# Side-chain changes in a minibinder against MntR

The starting design is a 65-residue minibinder with two helices, modelled against a largely helical surface of the bacterial transcriptional regulator MntR. All structures and binding outcomes here are computed predictions, not measurements.

Target sequence: MPDSLSASKQDYLETILDFSQETGVARSVDIARTLGVSRASVNKSLGALRDSGLVEHEHYGNIRLTTVGLKMARAVRARHNALKMFLTEILGVDEETAEHDACRMEHAISRTTAQKLEEYLASLKK

Starting design: PSEEEIEELEKEAEKLALMIFIYVQLIVTASQEDGEDAEERLKELEKELKEVVEEYKEVKEKLKQ

The two are predicted to dock like this:
């Protein structure tokens, strides 16, 4: 597995973002409950995220996204939402299948190919 | 709608769906880029995708008649 942003780490970032937007702080107990994992697993994953500069631990189990962590969490959310929308609203895939498959489709194309797609997109707009 | 109008709407829907797929691929790519420009680019792509999706839905609604 690459040491970059794994699927499970992406789930943690999105969960922390959700609580940060609702209450301003995420707590390790709430993360564990939401993701259905043990407190030990949460502590291990949060440690890795902290070592990567994405989260900070505060007093009493509170977790905060760093500036870099917030940008990354929003980016993860944006691509997941775009993929899920395409699968459900354009292709008509059911919600459960789309949620599962969106995570599988999150691999980026090369910048070279993306540039060609942008050029093609511009031609479609004319 | 006439047969000609239906054909035009179907072609437009196909074009819009292709544009939506392209925007989704661009968002996936931009979401994995670094820097301040990357965040702004991602927000722009999301806005443009939303507009195309709304246009697609309008075309599909006309085809239901």
């Amino acid at each position: 597995m690459p040491d970059s942003l794994s699927a499970s780490k992406q789930d943690y970032l999105e969960t922390i973002l959700d609580f940060s937007q609702e209450t301003g702080v995420a707590r390790s107990v709430d993360i564990a409950r939401t993701l259905g994992v043990s407190r030990a697993s949460v502590n291990k994953s949060l440690g890795a995220l902290r070592d990567s500069g994405l989260v900070e631990h505060e007093h009493y189990g509170n977790i905060r996204l760093t500036t870099v962590g917030l940008k990354m969490a929003r980016a993860v959310r944006a691509r997941h939402n775009a993929l899920k929308m395409f699968l459900t609203e354009i292709l008509g895939v059911d919600e459960e299948t789309a949620e599962h498959d969106a995570c599988r489709m999150e691999h980026a194309i090369s910048r070279t190919t993306a540039q060609k797609l942008e050029e093609y997109l511009a031609s479609l707009k004319k | 709608p006439s047969e000609e109008e239906i054909e035009e709407l179907e072609k437009e829907a196909e074009k819009l769906a292709l544009m939506i797929f392209i925007y989704v691929q661009l968002i996936v790519t931009a979401s994995q880029e670094d820097g301040e420009d990357a965040e702004e680019r991602l927000k722009e792509l999301e806005k443009e995708l939303k507009e195309v999706v709304e246009e697609y839905k309008e075309v599909k609604e006309k085809l239901k008649q």

Helix 1 supplies most of the interface. Its L18, M19, I22 and Y23 lie against a patch formed by target L117, Y120, L121 and L124, while its I20, F21 and V24 cover target A82, L83, F86 and I90. Helix 2 adds nonpolar contacts and salt bridges to target E89 and E118.

Each step alters the working design, the best one so far. Residues belong to the binder unless marked as the target's.

Step 1. M19→H + I27→A + E48→D alters both helices. M19 rests against target L121, L124 and K125, I27 meets target R79 and A82, and E48 grazes target K125. The combination is predicted to reduce affinity sharply and is dropped. No reliable pose emerges. Lost nonpolar packing at positions 19 and 27 is a plausible cause, though the effects cannot be separated.

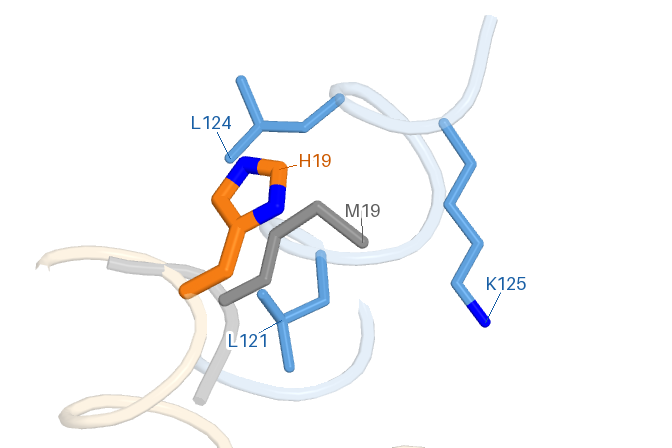
M19→H, with the old side chain in gray, the new one in orange, and target L121, L124 and K125 in blue. In every panel, a dashed line is a polar contact in that particular model; some don't hold up in repeat predictions, and the text doesn't count them.

Step 2. I27→L moves the branch point of a side chain touching target R79 and A82. It makes for a worse predicted binder, so I27 stays. Leucine keeps both neighbours and adds target A78, and polar contacts appear elsewhere. These gains do not explain the decline.

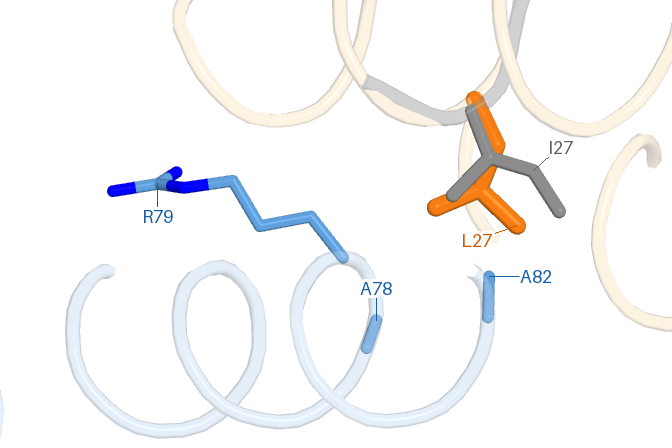
I27→L beside target A78, R79 and A82.

Step 3. K15→R + K57→R replaces one lysine lying against target L124 and another paired with target E89. With these changes the modelled complex is tighter, and both enter the working design. R15 hydrogen-bonds to the backbone of target L124, and R57 adds packing to the salt bridge with target E89. T29 gains contact with target A108 and a hydrogen bond to the backbone of target I109, while I20 trades target F86 for M85. Arginine's broad, donor-rich head may help at either site.

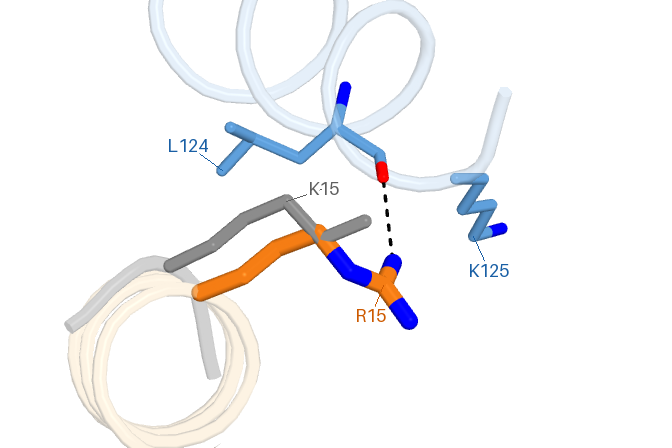
K15→R beside target L124 and K125.

Step 4. R41→K + Y56→M involves a salt bridge to target E118 and a contact with target I90, respectively. Judged against the working design, the predicted hold is neither firmer nor looser, and the pair is not kept. Both interactions persist, and K60 gains a hydrogen bond to the backbone of target E89. The replacements appear to do much the same jobs as the originals.

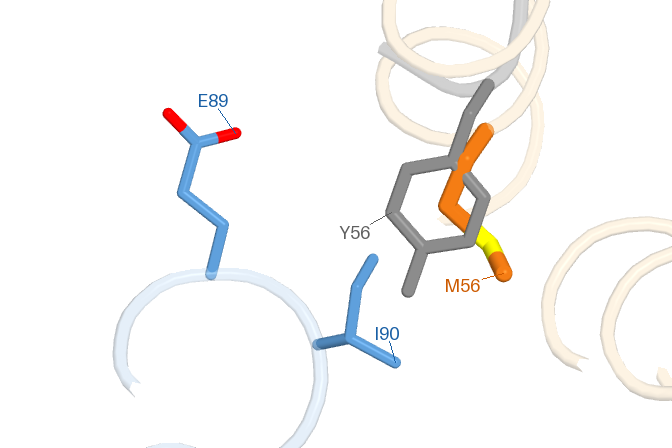
Y56→M beside target E89 and I90.

Step 5. L18→I + I22→M + L26→Y runs along one face of helix 1. L18 touches target Y120 and L124, I22 touches target L117, Y120 and L121, and L26 touches target A114 and E118. Predicted binding trails far behind that of the working design, which stands. The pose shifts: I18 meets target Y120 and L121, M22 meets target A114, L117 and E118, and Y26 hydrogen-bonds to target E118. Positions 15, 18 and 19 all lose contacts with target L124, suggesting that this face depends on side-chain shape as well as hydrophobicity.

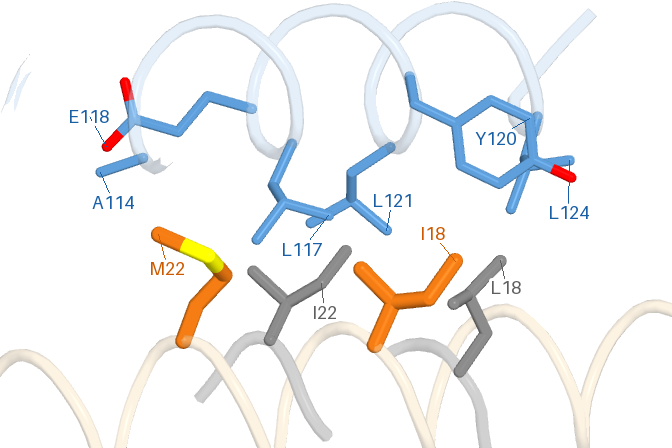
L18→I + I22→M among target A114, L117, E118, Y120, L121 and L124.

Step 6. Q32→H replaces a residue that leans on target R79 and hydrogen-bonds to the backbone of target E106. The change is predicted to enhance affinity and is carried forward. Histidine preserves both interactions and also reaches target A108, while V28 picks up target H107. The ring probably fits this target loop more closely than glutamine does.

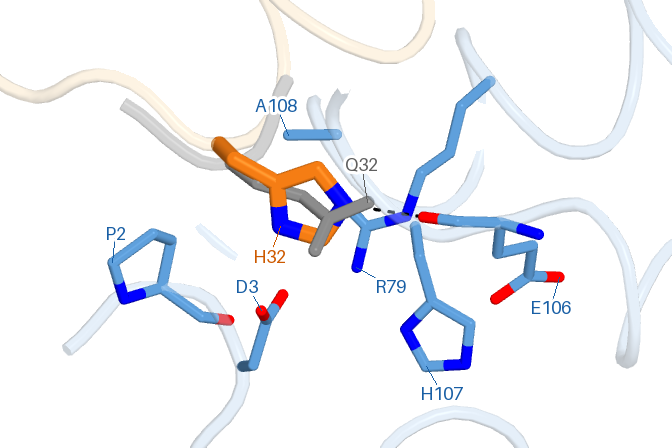
Q32→H near target R79, E106, H107 and A108.

Step 7. T29→V + S31→D + L42→V spans both helices. T29 contacts target A108 and I109, S31 touches target A75 and hydrogen-bonds to target R79, and L42 covers target A75 and A78. The set makes for a far worse predicted binder and is discarded. The binder cannot be placed with confidence. Valine lacks threonine's hydroxyl, and aspartate puts charge at a packed site, either of which could contribute, as could the shorter side chain at 42.

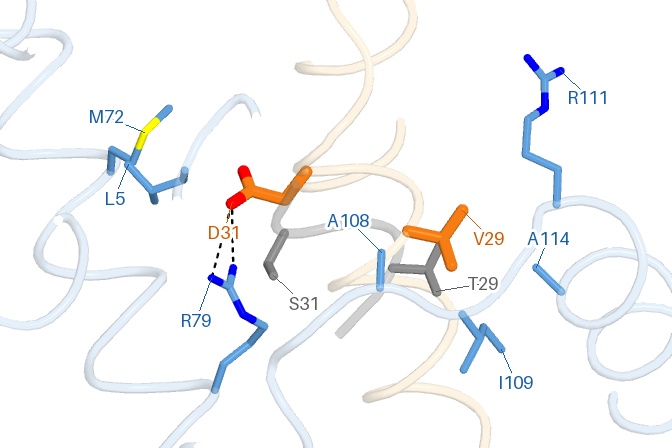
T29→V + S31→D near target M72, R79, A108 and I109.

Step 8. I20→R changes a side chain lying against target M85 and I90. When it is introduced, the modelled complex is much weaker, so I20 remains. No dependable pose is found. The likely cost is that of burying a long, charged side chain against a nonpolar surface.

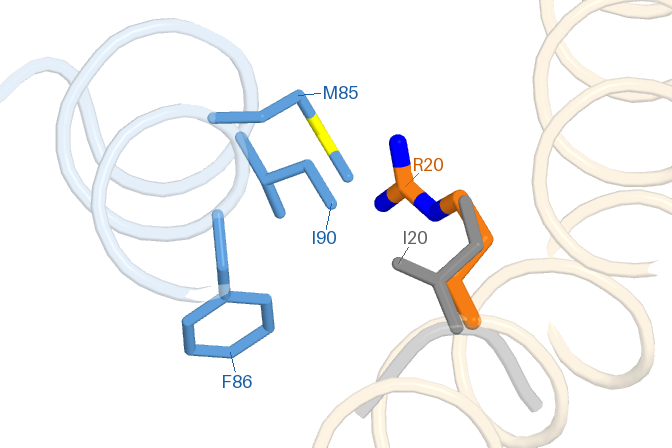
I20→R beside target M85, F86 and I90.

Step 9. E12→D shortens a residue with no consistent target contact. The predicted hold is about as firm as the working design's, and E12 stays. Aspartate also makes no lasting contact, as expected for a position outside the interface.

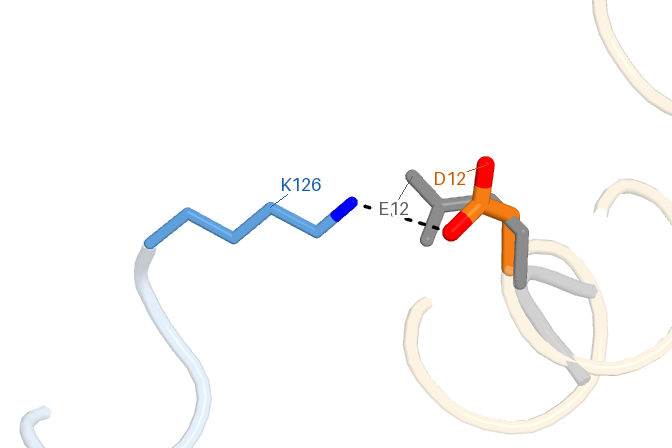
E12→D shown with target K126.

Step 10. L18→N + I20→F + F21→M replaces three nonpolar residues. L18 meets target Y120 and L124, I20 meets target M85 and I90, and F21 meets target F86. Computed binding falls far short of the working design's, and none is retained. The placement becomes uncertain. A polar amide at 18 or altered bulk at 20 and 21 could each disturb the packing.

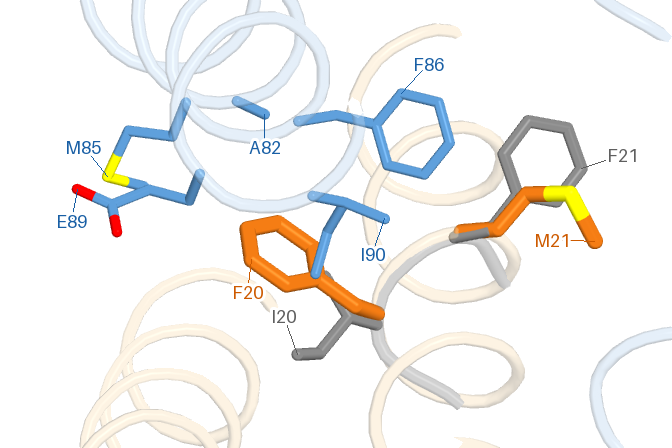
I20→F + F21→M among target A82, M85, F86, E89 and I90.

Step 11. L18→F + L26→K exchanges one leucine on target Y120 and L124 and another on target A114 and E118. The pair is predicted to reduce affinity greatly and is set aside. Lysine might in principle pair with target E118, but no trustworthy pose supports this. Crowding at 18 and lost nonpolar contact at 26 are both possible causes.

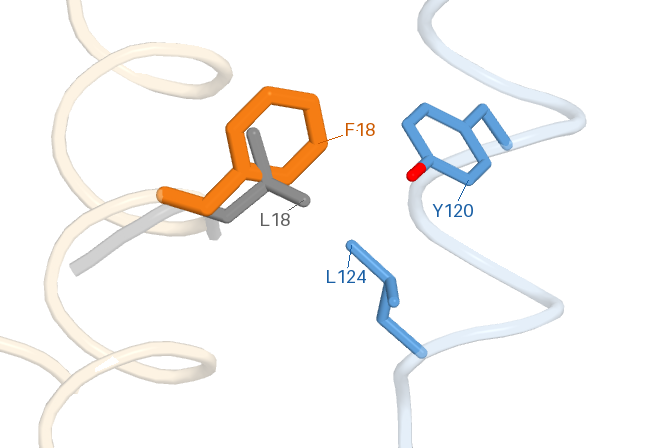
L18→F beside target Y120 and L124, with the variant laid onto the earlier design's pose.

Step 12. A30→V + E46→Q changes an alanine without stable target contact and a glutamate that only brushes target A78. The result is an essentially unchanged binder by prediction, and it is not adopted. Neither new residue engages the target further, although E39 gains a salt bridge to target K71. Both positions seem to tolerate modest substitutions.

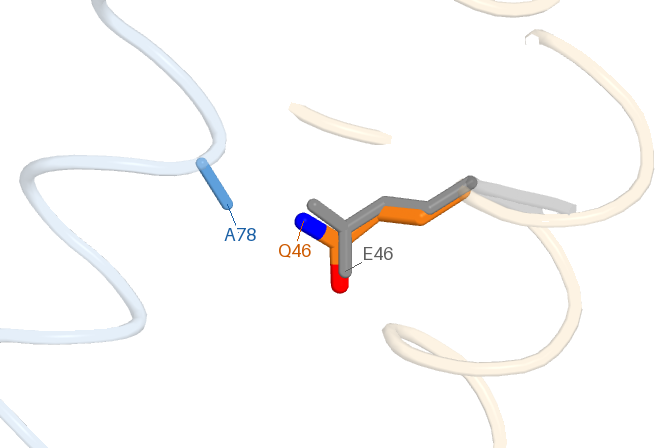
E46→Q beside target A78.

Step 13. H32→R replaces the ring that touches target R79 and A108 and hydrogen-bonds to the backbone of target E106. With arginine the modelled complex is weaker, so H32 stays. R32 keeps those contacts and adds a salt bridge to target E106, but it also brings positive charge close to target R79, and T29 loses its packing against target I109. Repulsion and poorer fit probably outweigh the new pairing.

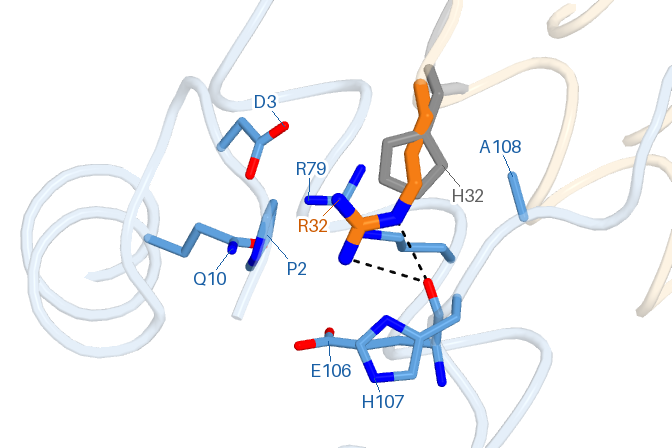
H32→R near target R79, E106, H107 and A108.

Step 14. T29→M + S31→D + H32→D replaces residues that hydrogen-bond to target I109, R79 and E106, respectively. Against the working design, the predicted hold is far looser, and the set is dropped. No well-defined pose results. Disruption of this hydrogen-bond cluster is a likely cause. S31→D also features in step 7, but is never tested alone.

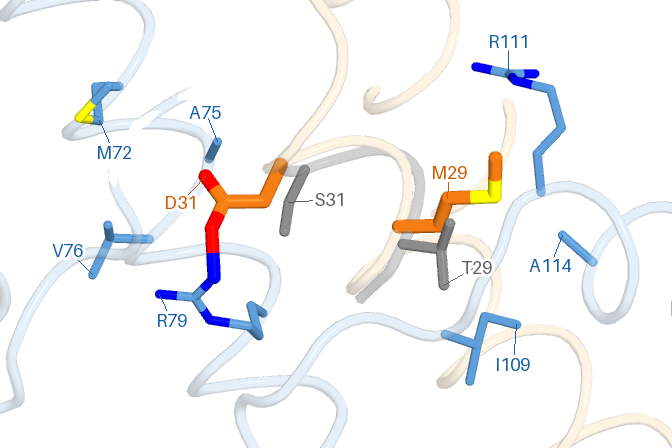
T29→M + S31→D near target A75, R79, I109 and R111.

Step 15. E46→Y places an aromatic ring where glutamate skims target A78. Predicted binding trails that of the working design, and E46 remains. Tyrosine settles against target A78 and A82, and L49 also reaches target A82, but H32 loses contact with target R79. The added bulk may disturb the neighbouring fit, which the smaller glutamine of step 12 apparently does not.

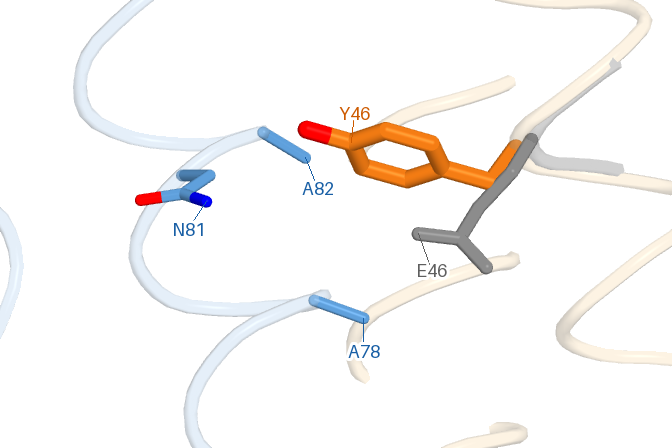
E46→Y beside target A78, N81 and A82.

Step 16. G35→P + E36→D + Y56→W alters helix 2. G35 has no regular target contact, E36 scarcely reaches target K71, and Y56 rests on target I90. The combination is predicted to enhance affinity and becomes the working design. P35 nestles against target V68, K71 and M72, D36 and E39 form salt bridges to target K71, and W56 spans target E89 and I90. L42 loses target A78. Proline may also steady the start of the helix, but no single change can be credited.

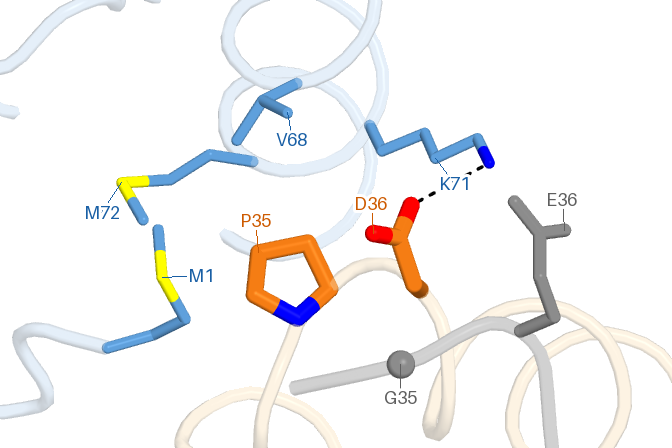
G35→P + E36→D near target V68, K71 and M72, with the old binder laid onto the new pose.

The best design overall carries K15→R + Q32→H + G35→P + E36→D + Y56→W + K57→R. It is predicted to bind far better than the starting design, with a confidently modelled interface.

Final design: PSEEEIEELEKEAERLALMIFIYVQLIVTASHEDPDDAEERLKELEKELKEVVEEWREVKEKLKQ

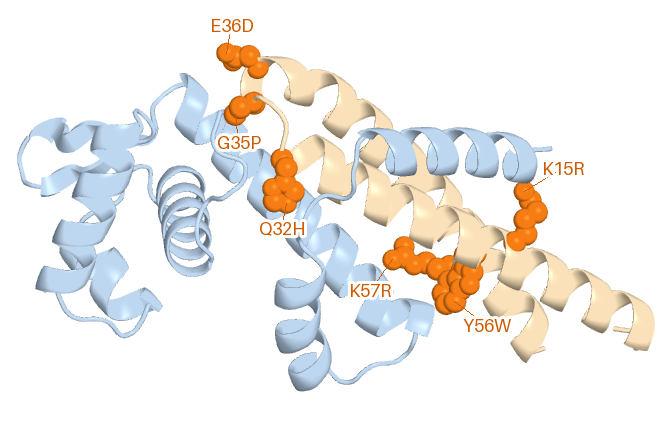
The final complex, with the target in pale blue, the binder in pale orange, and side chains that differ from the start as orange spheres.

The predictions favor a nonpolar core on helix 1: L18, M19, I22 and L26 along the target helix from A114 to L124, and I20, F21, V24 and I27 along the one from A78 to I90. Beside this core they favor uncharged hydrogen-bonding residues, T29, S31 and H32, facing target R79 and the target's E106–I109 loop. At the edges, on evidence from grouped changes only, they favor arginine at 15 and 57, proline at 35, aspartate at 36 near target K71, and tryptophan at 56.

Single changes argue against arginine at 20 or 32, leucine at 27 and tyrosine at 46. Grouped changes argue against reshaping the core, making it polar, or replacing its neighbouring hydrogen-bonding residues together. Extra contacts alone do not ensure better predicted binding, and the favored designs leave the core residues intact while improving the fit around them.